Engineer: The target is a histidine kinase/HSP90-like ATPase domain-containing protein from Pseudodesulfovibrio: MQAIVRWVVMPRRADVAIINAGLEAWMAVERFAPIDSRRLQVCVEGVFSYCVGAIRAGGGAEDIAVTLFRIDERLRVLIQHSGPPGEWDDCLKLDGCPSIKRTSFDAMGLFIARELLHSLSCDSRYDMAAGASLRTYDLAYLPGQGSVPR

The starting nanobody, numbered sequentially, is: QVQLVESGGGLVQAGGSLKVSCAASGRVLLPVIMAWFRQAPGKEREFVSGISLIGTPYYADSVKGRFTISRDNTKNTVSLQMDSLKPEDTAVYYCAASDTIIDDVSDPENYAYWGQGTQVTVSS

Predicted structure:
Amino acid sequence: MQAIVRWVVMPRRADVAIINAGLEAWMAVERFAPIDSRRLQVCVEGVFSYCVGAIRAGGGAEDIAVTLFRIDERLRVLIQHSGPPGEWDDCLKLDGCPSIKRTSFDAMGLFIARELLHSLSCDSRYDMAAGASLRTYDLAYLPGQGSVPR
Amino acid sequence: QVQLVESGGGLVQAGGSLKVSCAASGRVLLPVIMAWFRQAPGKEREFVSGISLIGTPYYADSVKGRFTISRDNTKNTVSLQMDSLKPEDTAVYYCAASDTIIDDVSDPENYAYWGQGTQVTVSS
């Protein structure tokens, strides 16, 4: 599986705009529907912001790498960093997070992403080259056939 | 480009009910949060209620149990059902929207789009 594009940015919420501008441009050139572009952008922002929160809470400043892949009509976005785990990472591994979406502002973006994505998972592996554990959030997006909007 | 248009305001007696609605028109940005704020004369604008793209509602303590927010993503419309109205609910009610993830739904500075407001008056 070969990356289409990879961004490496500092853990700042505002910097997701750079990534999403690139996503929007690439998806327009590849003729994805604008609604699919916006849905994926919201998902990327949600998971990216969640990662920024975890890094900042740990007192660190680890870079975040975001990589876009395409397999047929399916899109995958990997969001990776070597910072600490987020509060909800264990729920993502179990694929059975509690339904507390109604009560938490802190998790808004993560739960929106879970509803819009085909799947959202998290894995952690020791990376010998980096000398640190690498956390990978795997965002699988299946573009819908636009049923109504146009 | 994005325009928020409120409707449904008016005059009602204390204890009564009223429904206000807001529709986003123009170029659709997929509003992540839609919210209601209100401002009474001589007071600062305050958060009333909000609702996320996936239907998660948020309420100010002063309206919990009396107000119900709902959202129709097909039309990008948000509605606020206001029951058991009190004179202190009298205000101009503003619709607001954000097209990005925000970390505090009650902070008006987090919203890029605003309607012109609709008057709600509750008489004693």

Analyst: Every structure and binding effect here is predicted by computer, not measured.

Engineer: What do L30→F, S52→E and Y58→L do to the nanobody?

Analyst: The mutant is predicted to bind far worse. In the parent sequence, L30 rests against target I35, R38 and R39, Y58 meets target F105 and M108, and S52 grazes target I112. The mutant has no reliable placement, so the cause is unclear.

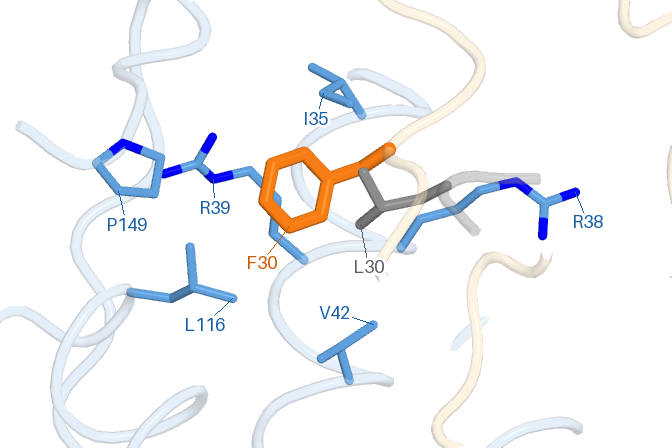
L30→F near target I35, R38 and R39, with old side chains gray, new ones orange and target residues blue. Here and below, any dashes link polar atoms that lie close in one sampled model; the description keeps to bonds found in a majority of the models.

Engineer: How about L30→V with I101→F?

Analyst: It ranks worse. V30 trades target I35 for V42. F101 touches more of the target, but loses I101's backbone hydrogen bonds to target R13 and E45. The salt bridge from binder D103 to target R13 also goes, suggesting that the ring displaces CDR3.

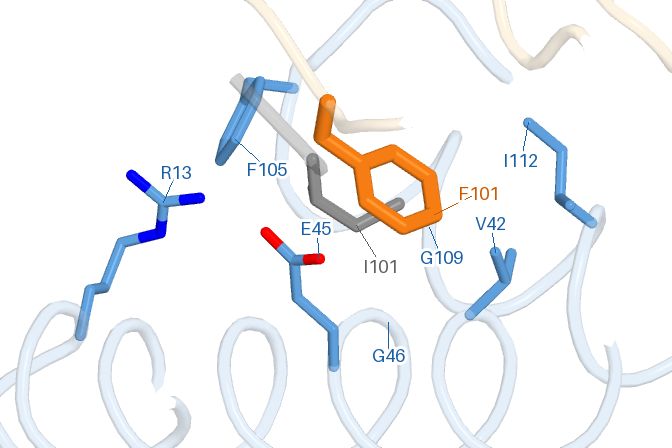
I101→F among target R13, V42, E45 and I112.

Engineer: And I54→A, D99→W and I101→L?

Analyst: The predicted effect is strongly negative, with no trustworthy pose. Alanine probably cannot replace I54 against target F111, I112 and E115, but the other mutations alter residues whose backbones hydrogen-bond to the target, so any could be responsible.

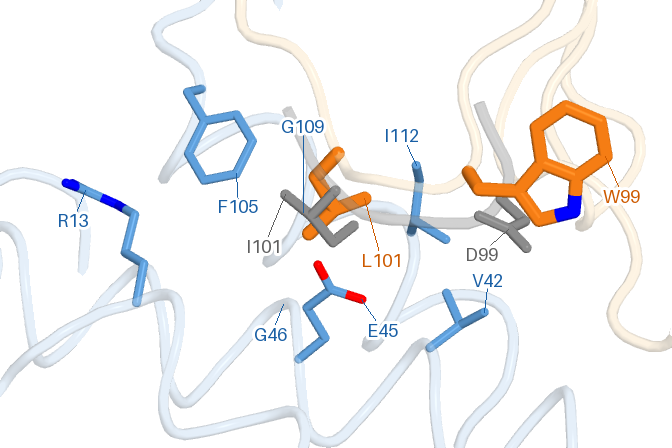
I101→L and D99→W near target R13, V42 and E45.

Engineer: What about L30→I, Y58→H and T100→S?

Analyst: This is a poorer predicted binder. I30 keeps leucine's partners, and position 100 still only brushes target E45. The smaller, more polar H58 holds target F105 but gives up M108, a possible cost.

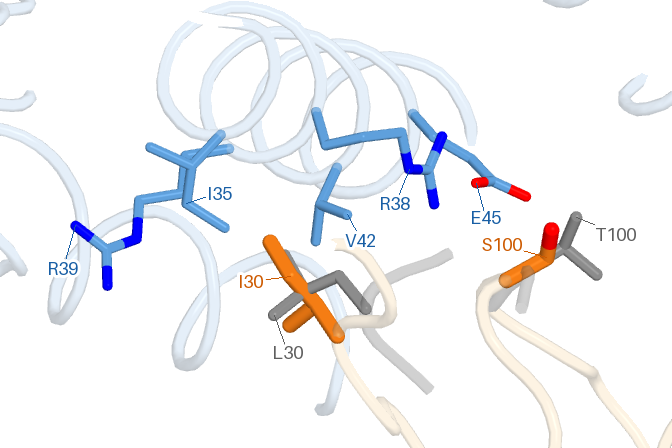
L30→I and T100→S beside target I35, R38, R39 and E45.

Engineer: Suppose L30→I comes with I54→T.

Analyst: By the model, it is much less likely to bind. I30 loses packing on target R38 and R39, though it gains a backbone hydrogen bond to R38. T54 exchanges target F111 for L116, plausibly a poor trade that puts a hydroxyl in a greasy patch.

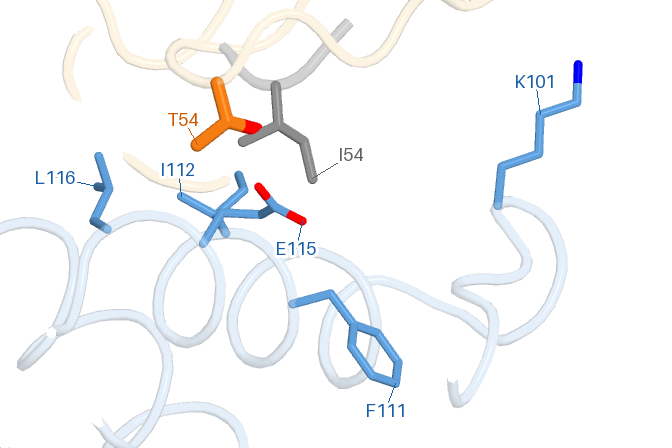
I54→T near target F111, I112, E115 and L116.

Engineer: What happens with S52→A and Y58→R?

Analyst: It ranks worse. A52 picks up target F105 and M108, but R58 has no lasting contact. A flexible, charged side chain seems a poor substitute for a ring against those nonpolar residues.

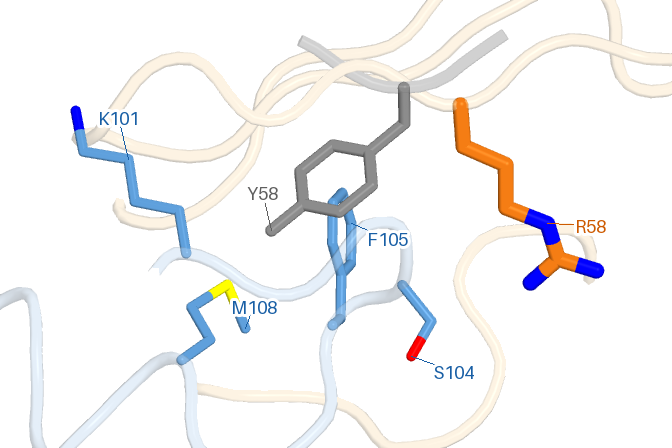
Y58→R near target F105 and M108.

Engineer: And L30→F, I33→L and L53→R?

Analyst: That mutant is predicted to bind far worse and has no dependable pose. I33 originally touches target M108, and L53 sits on target I112 and L116, where a charge would probably be unwelcome. The mutations cannot be separated.

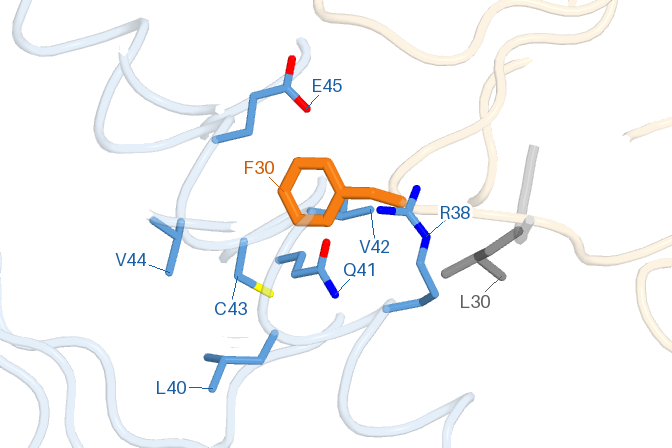
L30→F near target R38 and V42, with the mutant overlaid on the parent's pose.

Engineer: How does L30→I fare with P57→A?

Analyst: It ranks far worse. I30 retains target I35, R38 and R39, and neither residue at 57 makes steady contact. Binder D103 loses its salt bridge, but the contacts hardly explain so large a drop. Proline may help shape CDR2.

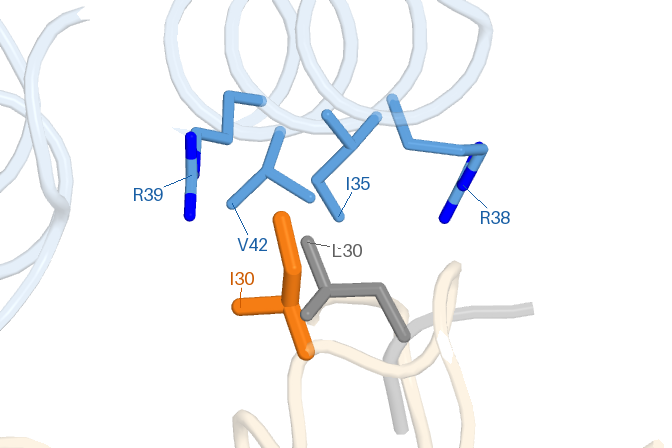
L30→I beside target I35, R38 and R39.

Engineer: What do I33→F and G55→Q give?

Analyst: A better predicted binder, which becomes the parent sequence. F33 keeps target M108 and also reaches I112. Where glycine had no stable partner, Q55 lies against target R150 and hydrogen-bonds to its backbone. Either could help. Binder D103's salt bridge disappears here too, so it seems dispensable.

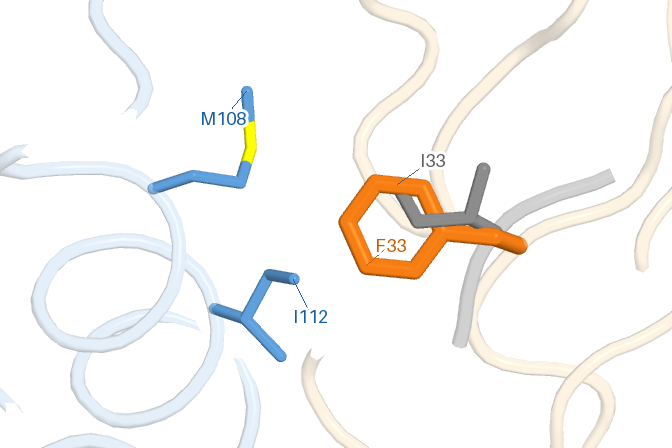
I33→F beside target M108 and I112.

Engineer: On that parent, what about L53→I, T56→V and N110→S?

Analyst: The predicted effect is positive, and all three carry forward. I53 keeps target V148 and switches from L116 to I112. V56 leaves target T103 but stays on M108, which may prefer its methyl to threonine's hydroxyl. Position 110 stays off the interface. Binder V32 gains target I112 and binder F33 gains target F105, suggesting a snugger fit.

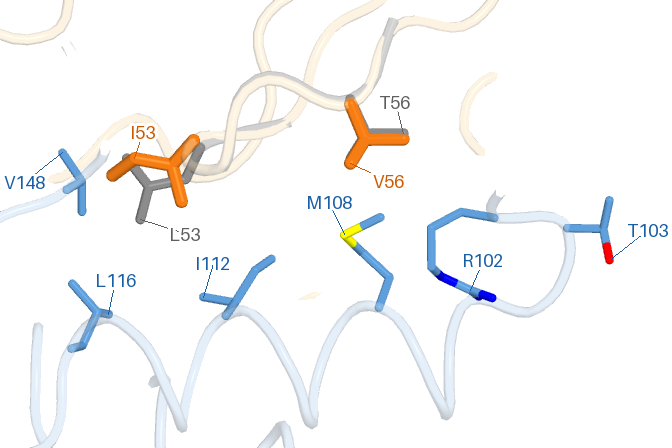
L53→I and T56→V near target M108, I112, L116 and V148.

Engineer: And V105→G alone?

Analyst: It is predicted to bind better and joins the parent sequence. Valine and glycine both only skim target F105, while binder D103 gains packing against target R13. Removing the side chain may let CDR3 settle more comfortably.

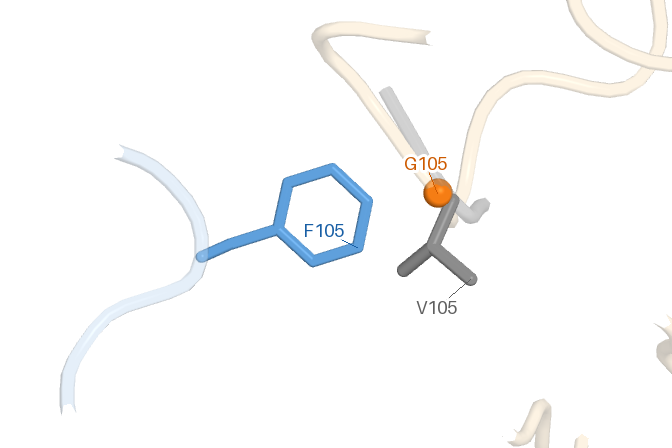
Binder V105→G next to target F105.

Engineer: What about L30→M with S52→D?

Analyst: It ranks worse. M30 loses target R38. D52 forms a salt bridge with target R102, but also presses its charge against target M108 and I112. Binder V32, F33 and V56 all shed nonpolar contacts, which may outweigh the new bridge.

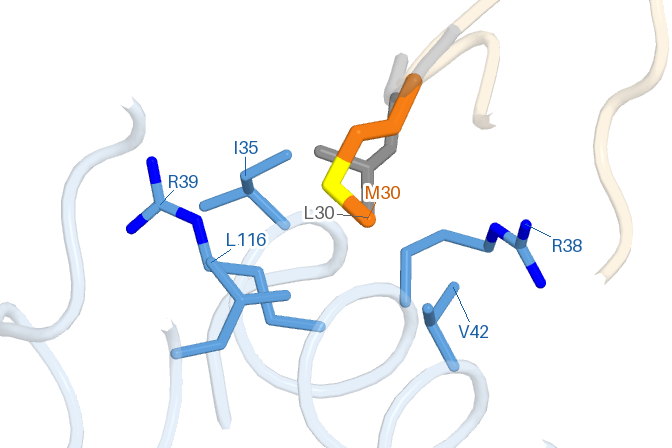
L30→M near target I35, R38, R39 and V42.

Engineer: How does I54→M do by itself?

Analyst: The model makes it less likely to bind. Methionine keeps target F111, I112 and E115, exchanging P149 for I100. Since both side chains are hydrophobic, isoleucine's stiffer, branched shape probably matters.

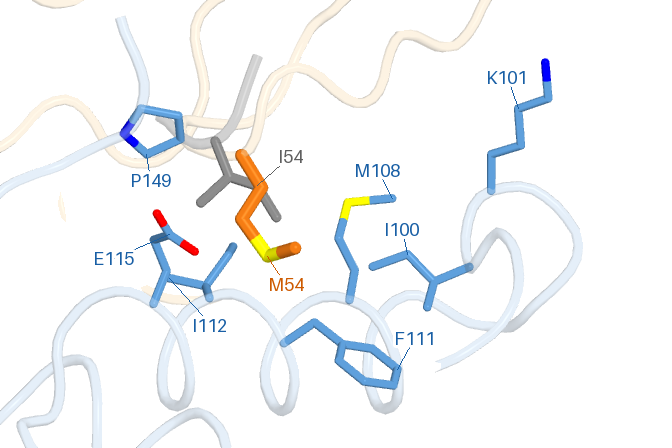
I54→M among target I100, F111, I112, E115 and P149.

Engineer: And I54→R?

Analyst: It is a far poorer predicted binder. Arginine makes a salt bridge with target E115 but loses P149, while binder F33 and S52 come away from target M108. The bridge apparently cannot pay for disturbing the hydrophobic fit.

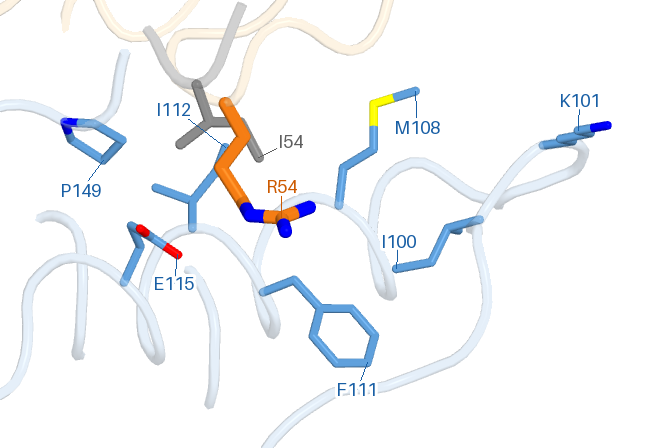
I54→R near target M108, F111, I112 and E115.

Engineer: What do Q55→Y and V56→I change?

Analyst: The mutant ranks about the same, so the parent sequence stays. Y55 keeps the hydrogen bond to target P149's backbone and now leans on R150 instead of bonding to it. I56 retains target M108 but loses K101. These positions look fairly tolerant, unless the effects cancel.

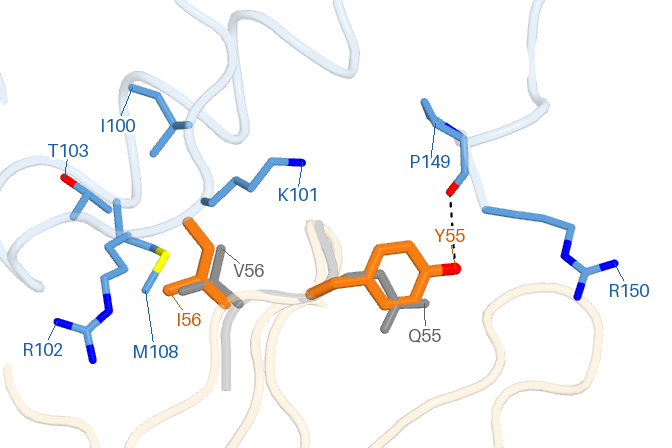
V56→I and Q55→Y near target K101, M108, P149 and R150.

Engineer: What about D104→S?

Analyst: The predicted effect is roughly neutral, and it is not kept. Aspartate has no regular partner and serine only grazes target F105, so this charge seems unimportant.

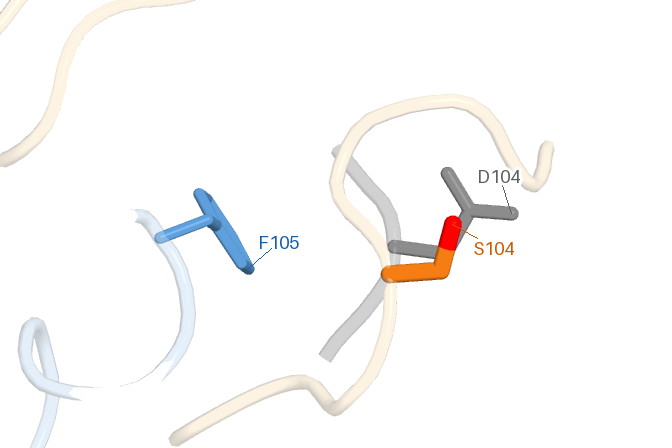
D104→S near target F105.

Engineer: And F33→I, T100→S and D103→S?

Analyst: Together they rank worse. I33 keeps target F105 but loses M108 and I112. S100 loosens against target E45, and S103 cannot form the salt bridge to target R13 that the parent has regained. The result fits a useful ring at 33 without isolating it.

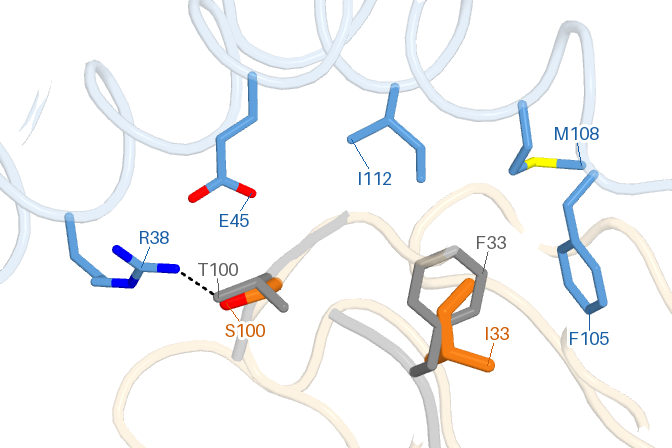
F33→I and T100→S near target E45, F105, M108 and I112.

Engineer: How about L29→M, V32→T and G105→H?

Analyst: The mutant is predicted to bind much worse. M29 leaves target P34 and R38, and the more polar T32 keeps target V42 but loses I112. H105 meets target F105 more fully than glycine does, yet binder F33 slips off target M108 and I112. Weaker CDR1 packing is a plausible cause.

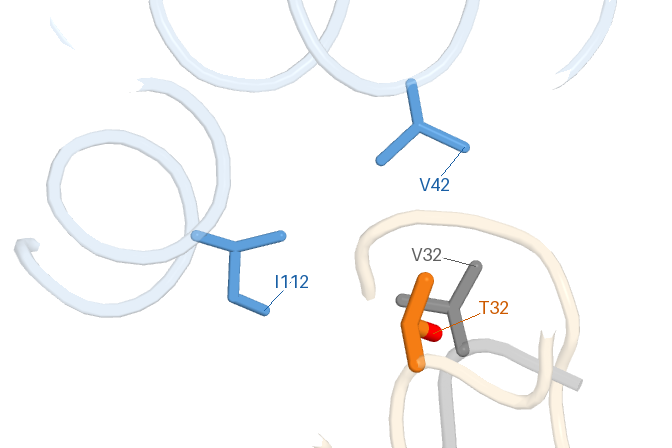
V32→T beside target V42 and I112.

Engineer: Which design is best overall?

Analyst: The one carrying I33→F, L53→I, G55→Q, T56→V, V105→G and N110→S. It ranks far better than the start, with a confidently predicted interface: QVQLVESGGGLVQAGGSLKVSCAASGRVLLPVFMAWFRQAPGKEREFVSGISIIQVPYYADSVKGRFTISRDNTKNTVSLQMDSLKPEDTAVYYCAASDTIIDDGSDPESYAYWGQGTQVTVSS

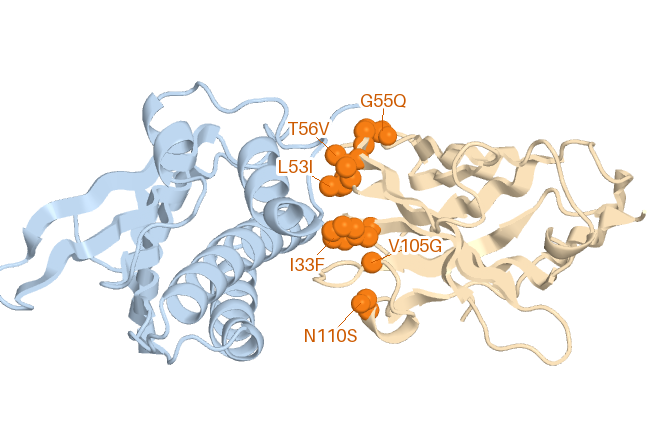
The final complex, with the target pale blue, the binder pale orange and side chains that differ from the start as orange spheres.

Engineer: So what does this target want from a binder?

Analyst: The predictions favor well-fitted hydrophobic side chains against its helices. Binder V32, aromatic F33 and branched I53, I54 and V56 cover the patch around target F105, M108, F111 and I112, with Y58's ring on target F105. Isoleucine at 54 has the clearest support, since both single replacements rank lower. Binder L29 and L30 cover the stretch from target P34 to V42, and every mutant replacing L30 ranks lower, though always with other mutations.

In CDR3, the predictions favor I101 against target V42, G46 and I112, backbone hydrogen bonds from binder D99 and I101 to target R38 and E45, and glycine over valine at 105. At binder position 55, glutamine or tyrosine can hydrogen-bond to the target's C-terminal backbone.

They argue against charge at binder position 54, even with a salt bridge. More tentatively, because those mutations come in groups, they disfavor charges at 52, 53 and 58, polar swaps at 32 and 54, and bulky rings at 30 and 101.